# Binder design against a Sphingomonadaceae MarR family transcriptional regulator

Target, a DNA-binding MarR family transcriptional regulator: MDVQAYEAPLTKWKATVLDYVRSGVPDLTNRQMALLMLIHMDEGPHTIRGVAKLLKVTKPVITRALNRLTDLRLARRAPNPADKRDVFAVATPEGAEFLQKLQRLSLGHA

Starting binder: QKKFTEKDEDILDDFENYFYYLFGIDDPKYLKGKKLPYSKEELFEIYLDYVKDNENFEGGRERARELFDEFWKRINQ

Folding the sequences together gives this model.
């Protein structure tokens, strides 16, 4: 039986995912990972409402993802002084460290 | 019939995030044993002040109480 062939970007991604699981770090959903990367890699400020709009999900979905990240200390909340309805999702050193580990795993398959 | 509209749900979510910020709550599931520095009634007054200028909020103190009680129920379940 022939295994279906896939292009190199996907096969490298598979190898990174396998190494991520092997590393024993906390397992994040795609929504949680997206939020983590947005917070640490894109210019802020990042509001719950803004991220929900960007990802085309509801605000409670982002709130649940953020709760997971804050529980793991991979993000934190900060006030939006211009609009009390919005709280910023803000980077942490632990979140940056987590992403640096992920980057090292990815580079191992270059 | 839905008791809470889409606008009500928006306010509930906004306040949840504000509440976790205000009290430094990193792990919401540990809230269930944690004593806060304010009574429930003091927290209601904080909530009332929070929603009174929100453009999605309609109603007075009685409606604010209904929304706050729902918020309180959700975070303490």
């Amino acid at each position: 039986m022939d295994v279906q062939a896939y292009e190199a970007p996907l096969t490298k991604w598979k190898a990174t995912v396998l190494d991520y699981v092997r590393s024993g770090v906390p397992d994040l959903t795609n929504r949680q990972m997206a939020l983590l990367m947005l917070i640490h890699m894109d210019e802020g400020p990042h509001t719950i409402r803004g991220v929900a709009k960007l990802l085309k999900v509801t605000k409670p979905v982002i709130t649940r993802a953020l709760n997971r990240l804050t529980d793991l200390r991979l993000a934190r909340r900060a006030p939006n002084p211009a609009d009390k309805r919005d709280v910023f999702a803000v980077a942490t050193p632990e979140g940056a460290e987590f992403l640096q580990k992920l980057q090292r795993l990815s580079l191992g398959h270059a | 019939q839905k008791k809470f509209t889409e606008k009500d749900e928006d306010i509930l979510d906004d306040f949840e995030n504000y509440f976790y910020y205000l009290f430094g709550i990193d792990d919401p599931k540990y809230l269930k044993g944690k004593k806060l520095p304010y009574s429930k009634e003091e927290l209601f007054e904080i909530y009332l002040d929070y929603v009174k200028d929100n453009e999605n909020f309609e109603g007075g103190r009685e409606r604010a109480r209904e929304l706050f009680d729902e918020f309180w129920k959700r975070i303490n379940q």

All structures and outcomes here were computed rather than measured, with each effect reflecting how a predicted interface was rated.

## Helix 1 and the target's basic residues

The starting binder served as the first reference. In D14->L/D26->E, binder D14 had formed salt bridges with target R49 and K59 and rested against R85, close to the like-charged D86. Binder D26 had hydrogen-bonded through its backbone to target T70 and D71. The variant underperformed badly in silico and could not be placed reliably on the target. Putting a hydrophobic leucine among basic residues was a plausible cause, though neither mutation was tested alone.

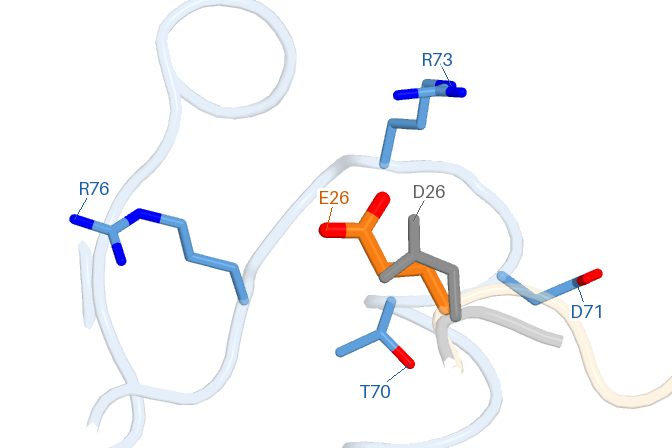
D26->E near target T70, D71, R73 and R76, with the old side chain in gray, the new one in orange and target residues in blue. The close-ups each come from a single predicted structure, whose polar contacts are dashed; the description keeps to bonds found in a majority of the models.

D13->E/N17->R lengthened two side chains on helix 1. D13 had lain against target K59 and P60 and hydrogen-bonded to T63, while N17 had touched I48 and V87 and hydrogen-bonded to T63 and R77. The pair was predicted to be very damaging, and no dependable binding mode emerged. Arginine may have been too large for the site of N17, and it would have brought a positive charge near target R77.

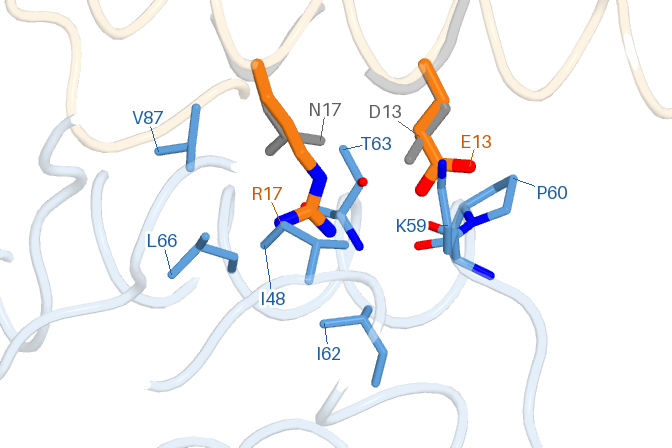
N17->R and D13->E, overlaid on the earlier design's pose, with target I48, K59, P60, T63 and V87.

E16->H/Y20->N replaced a glutamate that only grazed target T63 and N67, and a tyrosine that lay against R77. This variant underperformed in silico, with its placement uncertain. Asparagine probably could not cover the arginine as an aromatic ring did, although the histidine may also have contributed.

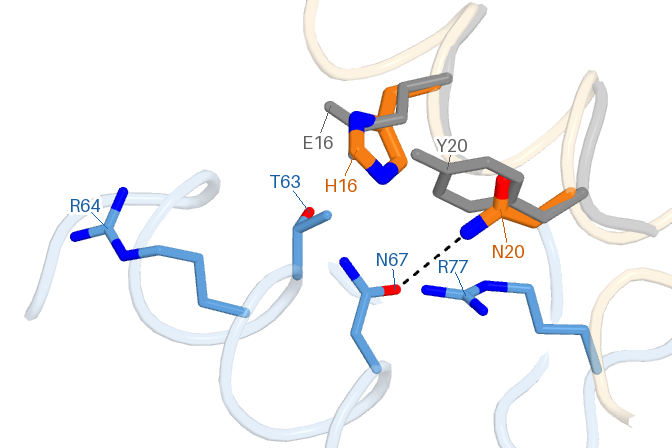
E16->H and Y20->N with target T63, R64, N67 and R77.

D13->E/D14->Q altered both the aspartate bonded to target T63 and the one paired with R49 and K59. It was predicted to destabilize the complex severely, leaving no trustworthy pose. Glutamine, like leucine earlier, removed the charge at position 14, but the extra length at position 13 could also have been responsible.

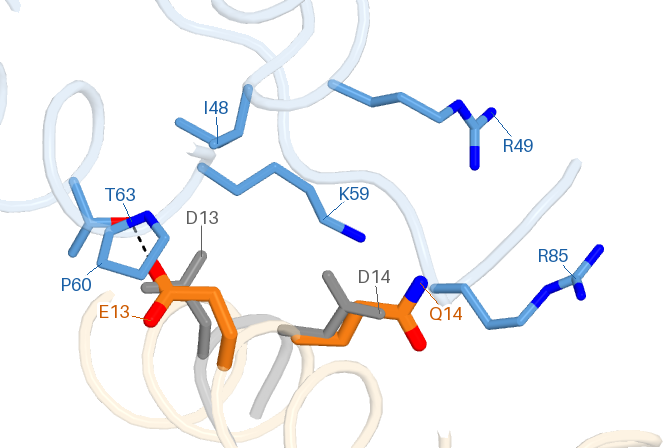
D13->E and D14->Q with target R49, K59, P60, T63 and R85.

The single mutation D10->N changed a residue that had salt bridges to target R49 and K59, plus a backbone hydrogen bond to K59. The prediction was that it was damaging, and the binder's position became uncertain. Since asparagine is nearly the same size as aspartate, the lost negative charge was the likeliest explanation.

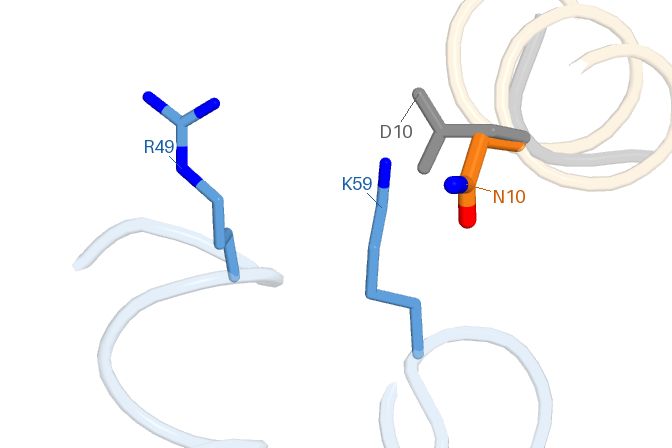
D10->N beside target R49 and K59.

## Contacts along target residues 76 to 87

In Y20->F/E55->L, binder Y20 had rested on target R77, and E55 had formed a salt bridge with R85. The variant fell far below the reference in silico and had no reliable pose. It kept the aromatic ring but gave up a hydroxyl and a charge, and either loss might have mattered.

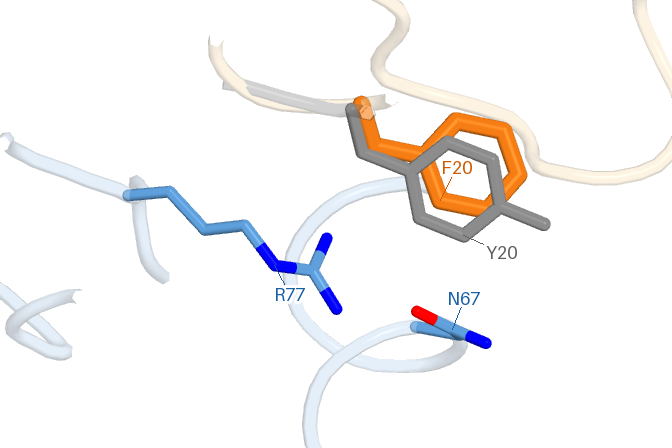
Y20->F with target N67 and R77.

Y21->A removed a large ring that had lain across target R77, A78 and P79. The mutation was predicted to be advantageous, and this variant became the reference. Alanine kept all of those partners and also reached V87, suggesting that a small side chain let the helix settle closer. Elsewhere, binder E16 gained a hydrogen bond to target N67, and D13 traded its contact with K59 for closer packing against T63. Binder D10 lost its salt bridge to R49 and its backbone bond to K59.

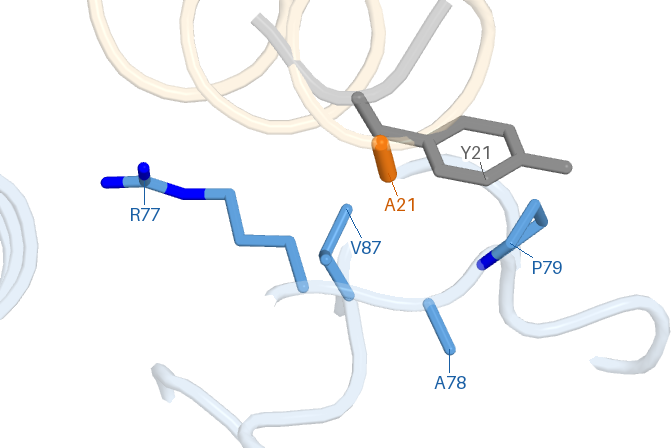
Y21->A with target R77, A78, P79 and V87.

On that background came D13->N/E55->V. D13 had touched target P60 and T63 and hydrogen-bonded to T63, whereas E55 no longer had any persistent partner. The variant outperformed the reference in silico and replaced it. N13 kept the P60 contact and the T63 bond, while V55 just brushed R85. Position 13 therefore seemed not to need a charge, but the contacts did not explain the gain.

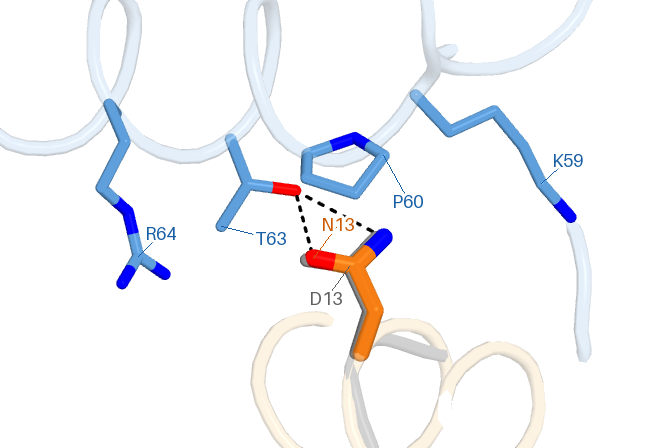
D13->N with target K59, P60, T63 and R64.

D27->G/Y50->W changed a loop aspartate that sat near the like-charged target D71, and a helix 3 tyrosine that leaned on K84. Together the mutations were predicted to stabilize the complex, and both were carried forward. W50 hydrogen-bonded to the K84 backbone and lay against R85, while G27 only skimmed T70 and D71. Binder D10 and D14 gained salt bridges to R85. Binder K29 made a backbone hydrogen bond to D71, as D26 let go of T70 and D71. Relief of charge repulsion and a broader ring against the arginine could both have helped.

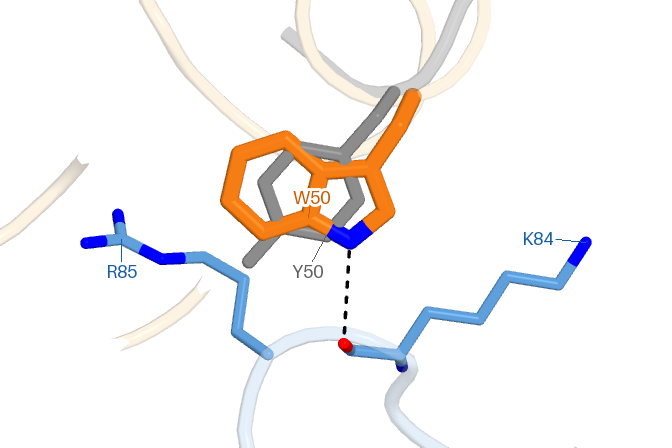
Y50->W beside target K84 and R85.

I25->P/Y47->F involved two binder residues with no lasting target contact. The result outperformed the reference in silico and took its place. P25 nestled against target R76 and formed a backbone-to-backbone hydrogen bond with R77, while F47 still made no steady contact. Binder D26 gained a salt bridge to R76, E16 came to rest on T63, and A21 lost touch with R77. Proline may have held the loop in a shape suited to the target strand, though an indirect effect of F47 could not be excluded.

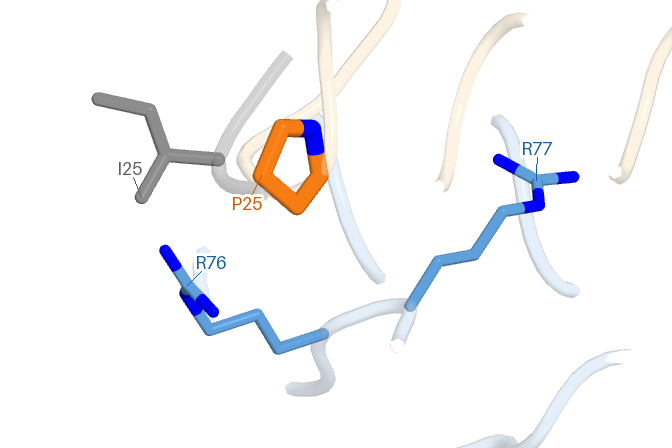
I25->P with target R76 and R77.

## Helix 2 and the surrounding contacts

In N13->V/P28->S, binder N13 had touched target P60 and hydrogen-bonded to T63, and P28 in helix 2 had sat against N67. The pair was predicted to be highly damaging. V13 touched K59 instead, with no side-chain group able to bond to T63, and S28 lay against T70. The binder loop lost its P25 and D26 contacts with target R76 and R77. Both the missing hydrogen bond and a looser backbone at position 28 were plausible causes.

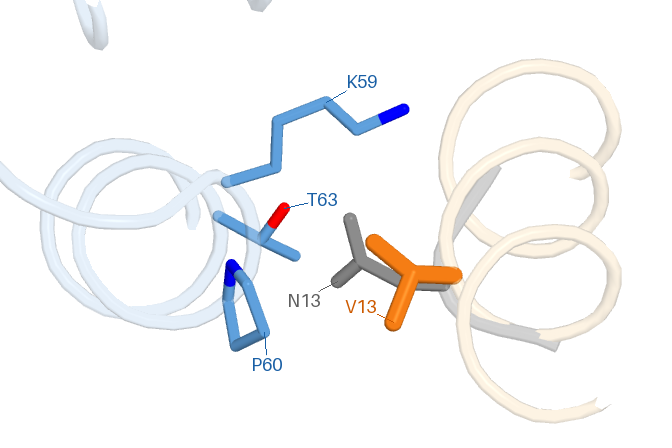
N13->V with target K59, P60 and T63.

G27->K/N54->E replaced the glycine that skimmed target T70 and D71, and an asparagine that rested on R85. It underperformed the reference in silico. E54 touched K84 and R85 but came near the acidic target D83, and K27 made only a faint contact with R77. The loop's hold on R76 and the R77 backbone was again lost. Repulsion from D83, or the loss of glycine's backbone freedom, may have been to blame.

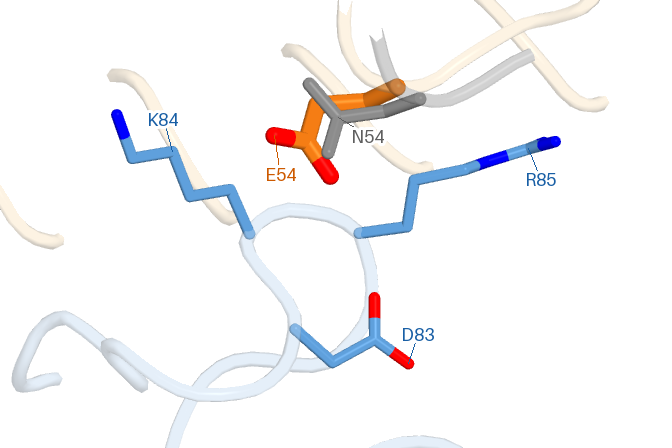
N54->E with target D83, K84 and R85.

Y20->F/N54->F put phenylalanines at positions that had lain against target R77 and R85, respectively. A large destabilization of the complex was predicted, with no credible pose to inspect. Y20->F had now appeared in two very poor variants, hinting that the hydroxyl mattered, although it had a companion mutation each time.

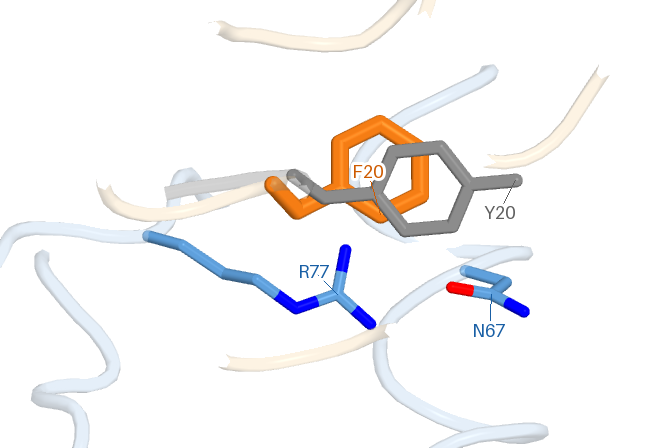
Y20->F shown against target N67 and R77.

K29->Q changed a lysine that touched target D71 and hydrogen-bonded to it through the backbone. The mutation was predicted to be tolerated, scoring about level with the reference, and was not retained. Q29 kept both contacts, and binder E16 picked up a salt bridge to target R64. The interaction with D71 apparently did not depend on a positive charge.

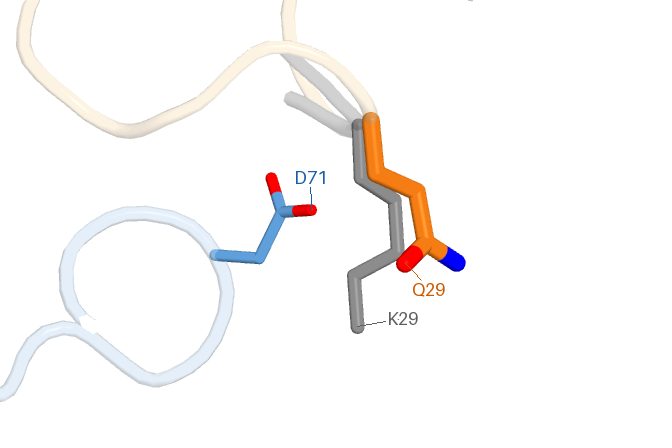
K29->Q beside target D71.

P28->E/N54->D introduced acids in place of the proline on target N67 and the asparagine on R85. In silico, the variant underperformed by a wide margin. D54 did form a salt bridge with R85, but E28 merely grazed T70. Binder P25 lost its contacts with R76 and R77, and K29 lost its backbone bond to D71. The new ion pair seemingly could not make up for the disturbance around the loop and helix 2.

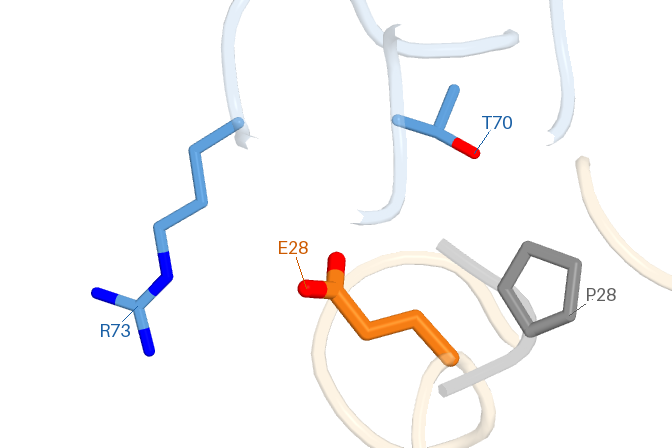
P28->E with target T70 and R73, the old binder overlaid on the new pose.

In E16->M/P25->L, binder E16 had rested on target T63 and hydrogen-bonded to N67, and P25 had engaged R76 and the R77 backbone. These mutations were predicted to be damaging. Neither new residue held a steady contact, and the salt bridge from binder D26 moved from target R76 to R73. Methionine was poorly suited to replace the polar bond, and leucine probably did not shape the loop as proline had.

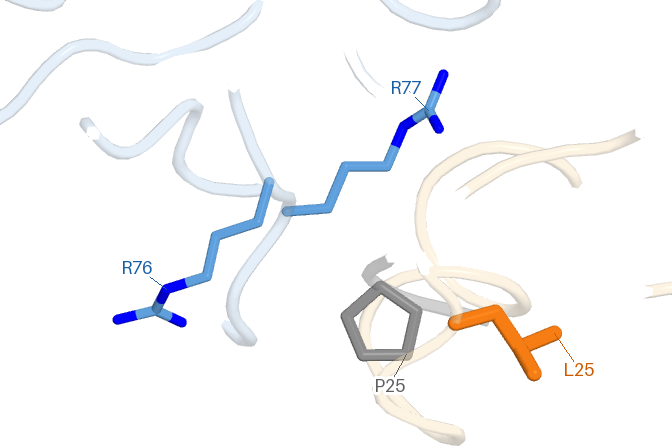
P25->L with target R76 and R77.

D10->S/P28->N replaced an aspartate paired with target K59 and R85, along with the proline on N67. The variant was predicted to destabilize the complex strongly, and its pose was unresolved. This agreed with the earlier cost of neutralizing position 10, and with the poor showing of the other variants lacking P28.

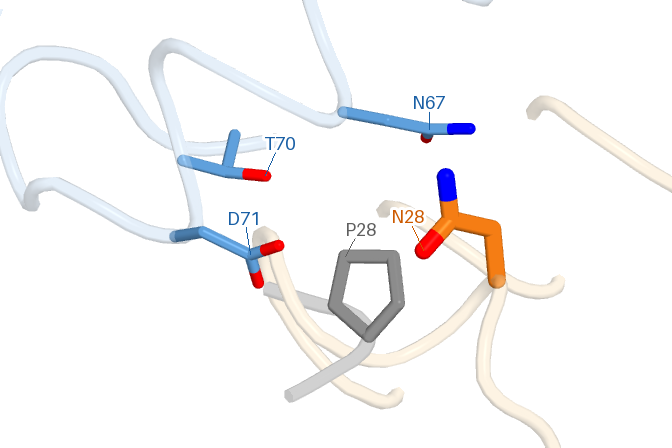
P28->N, overlaid on the earlier design's pose, with target N67, T70 and D71.

## What the target wants from a binder

The best design was the reference reached with I25->P/Y47->F, which carried D13->N/Y21->A/I25->P/D27->G/Y47->F/Y50->W/E55->V relative to the start. It far outperformed the starting binder in silico, and its interface was predicted with confidence.

Final binder: QKKFTEKDEDILNDFENYFYALFGPDGPKYLKGKKLPYSKEELFEIFLDWVKDNVNFEGGRERARELFDEFWKRINQ

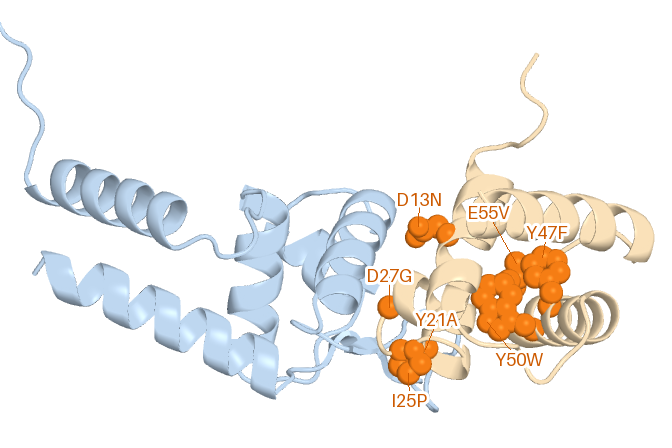
The whole final complex, with the target in pale blue, the binder in pale orange and the side chains that differ from the start as orange spheres.

On helix 1, the predictions favored acids at binder positions 10 and 14, facing target K59 and R85. They favored short polar side chains at 13 and 17 to hydrogen-bond with target T63, with N17 also bonding to R77. Glutamate at 16 reached N67, tyrosine at 20 lay on R77, and a small residue at 21 fitted against A78, P79 and V87.

Beyond that helix, the favored design used binder P25 and D26 to engage target R76 and the R77 backbone, followed by glycine at 27 and proline at 28, the latter against N67. Position 29 accepted lysine or glutamine. Binder W50, N54 and V55 gathered around target R85.

The predictions argued against neutralizing binder D10 or D14, lengthening the side chains at 13 and 17, replacing Y20, N54 or either interface proline, and placing acids near target D71 or D83. Only the loss of charge at 10, the alanine at 21 and the tolerance at 29 were tested singly, so the other preferences remained inferences from paired mutations.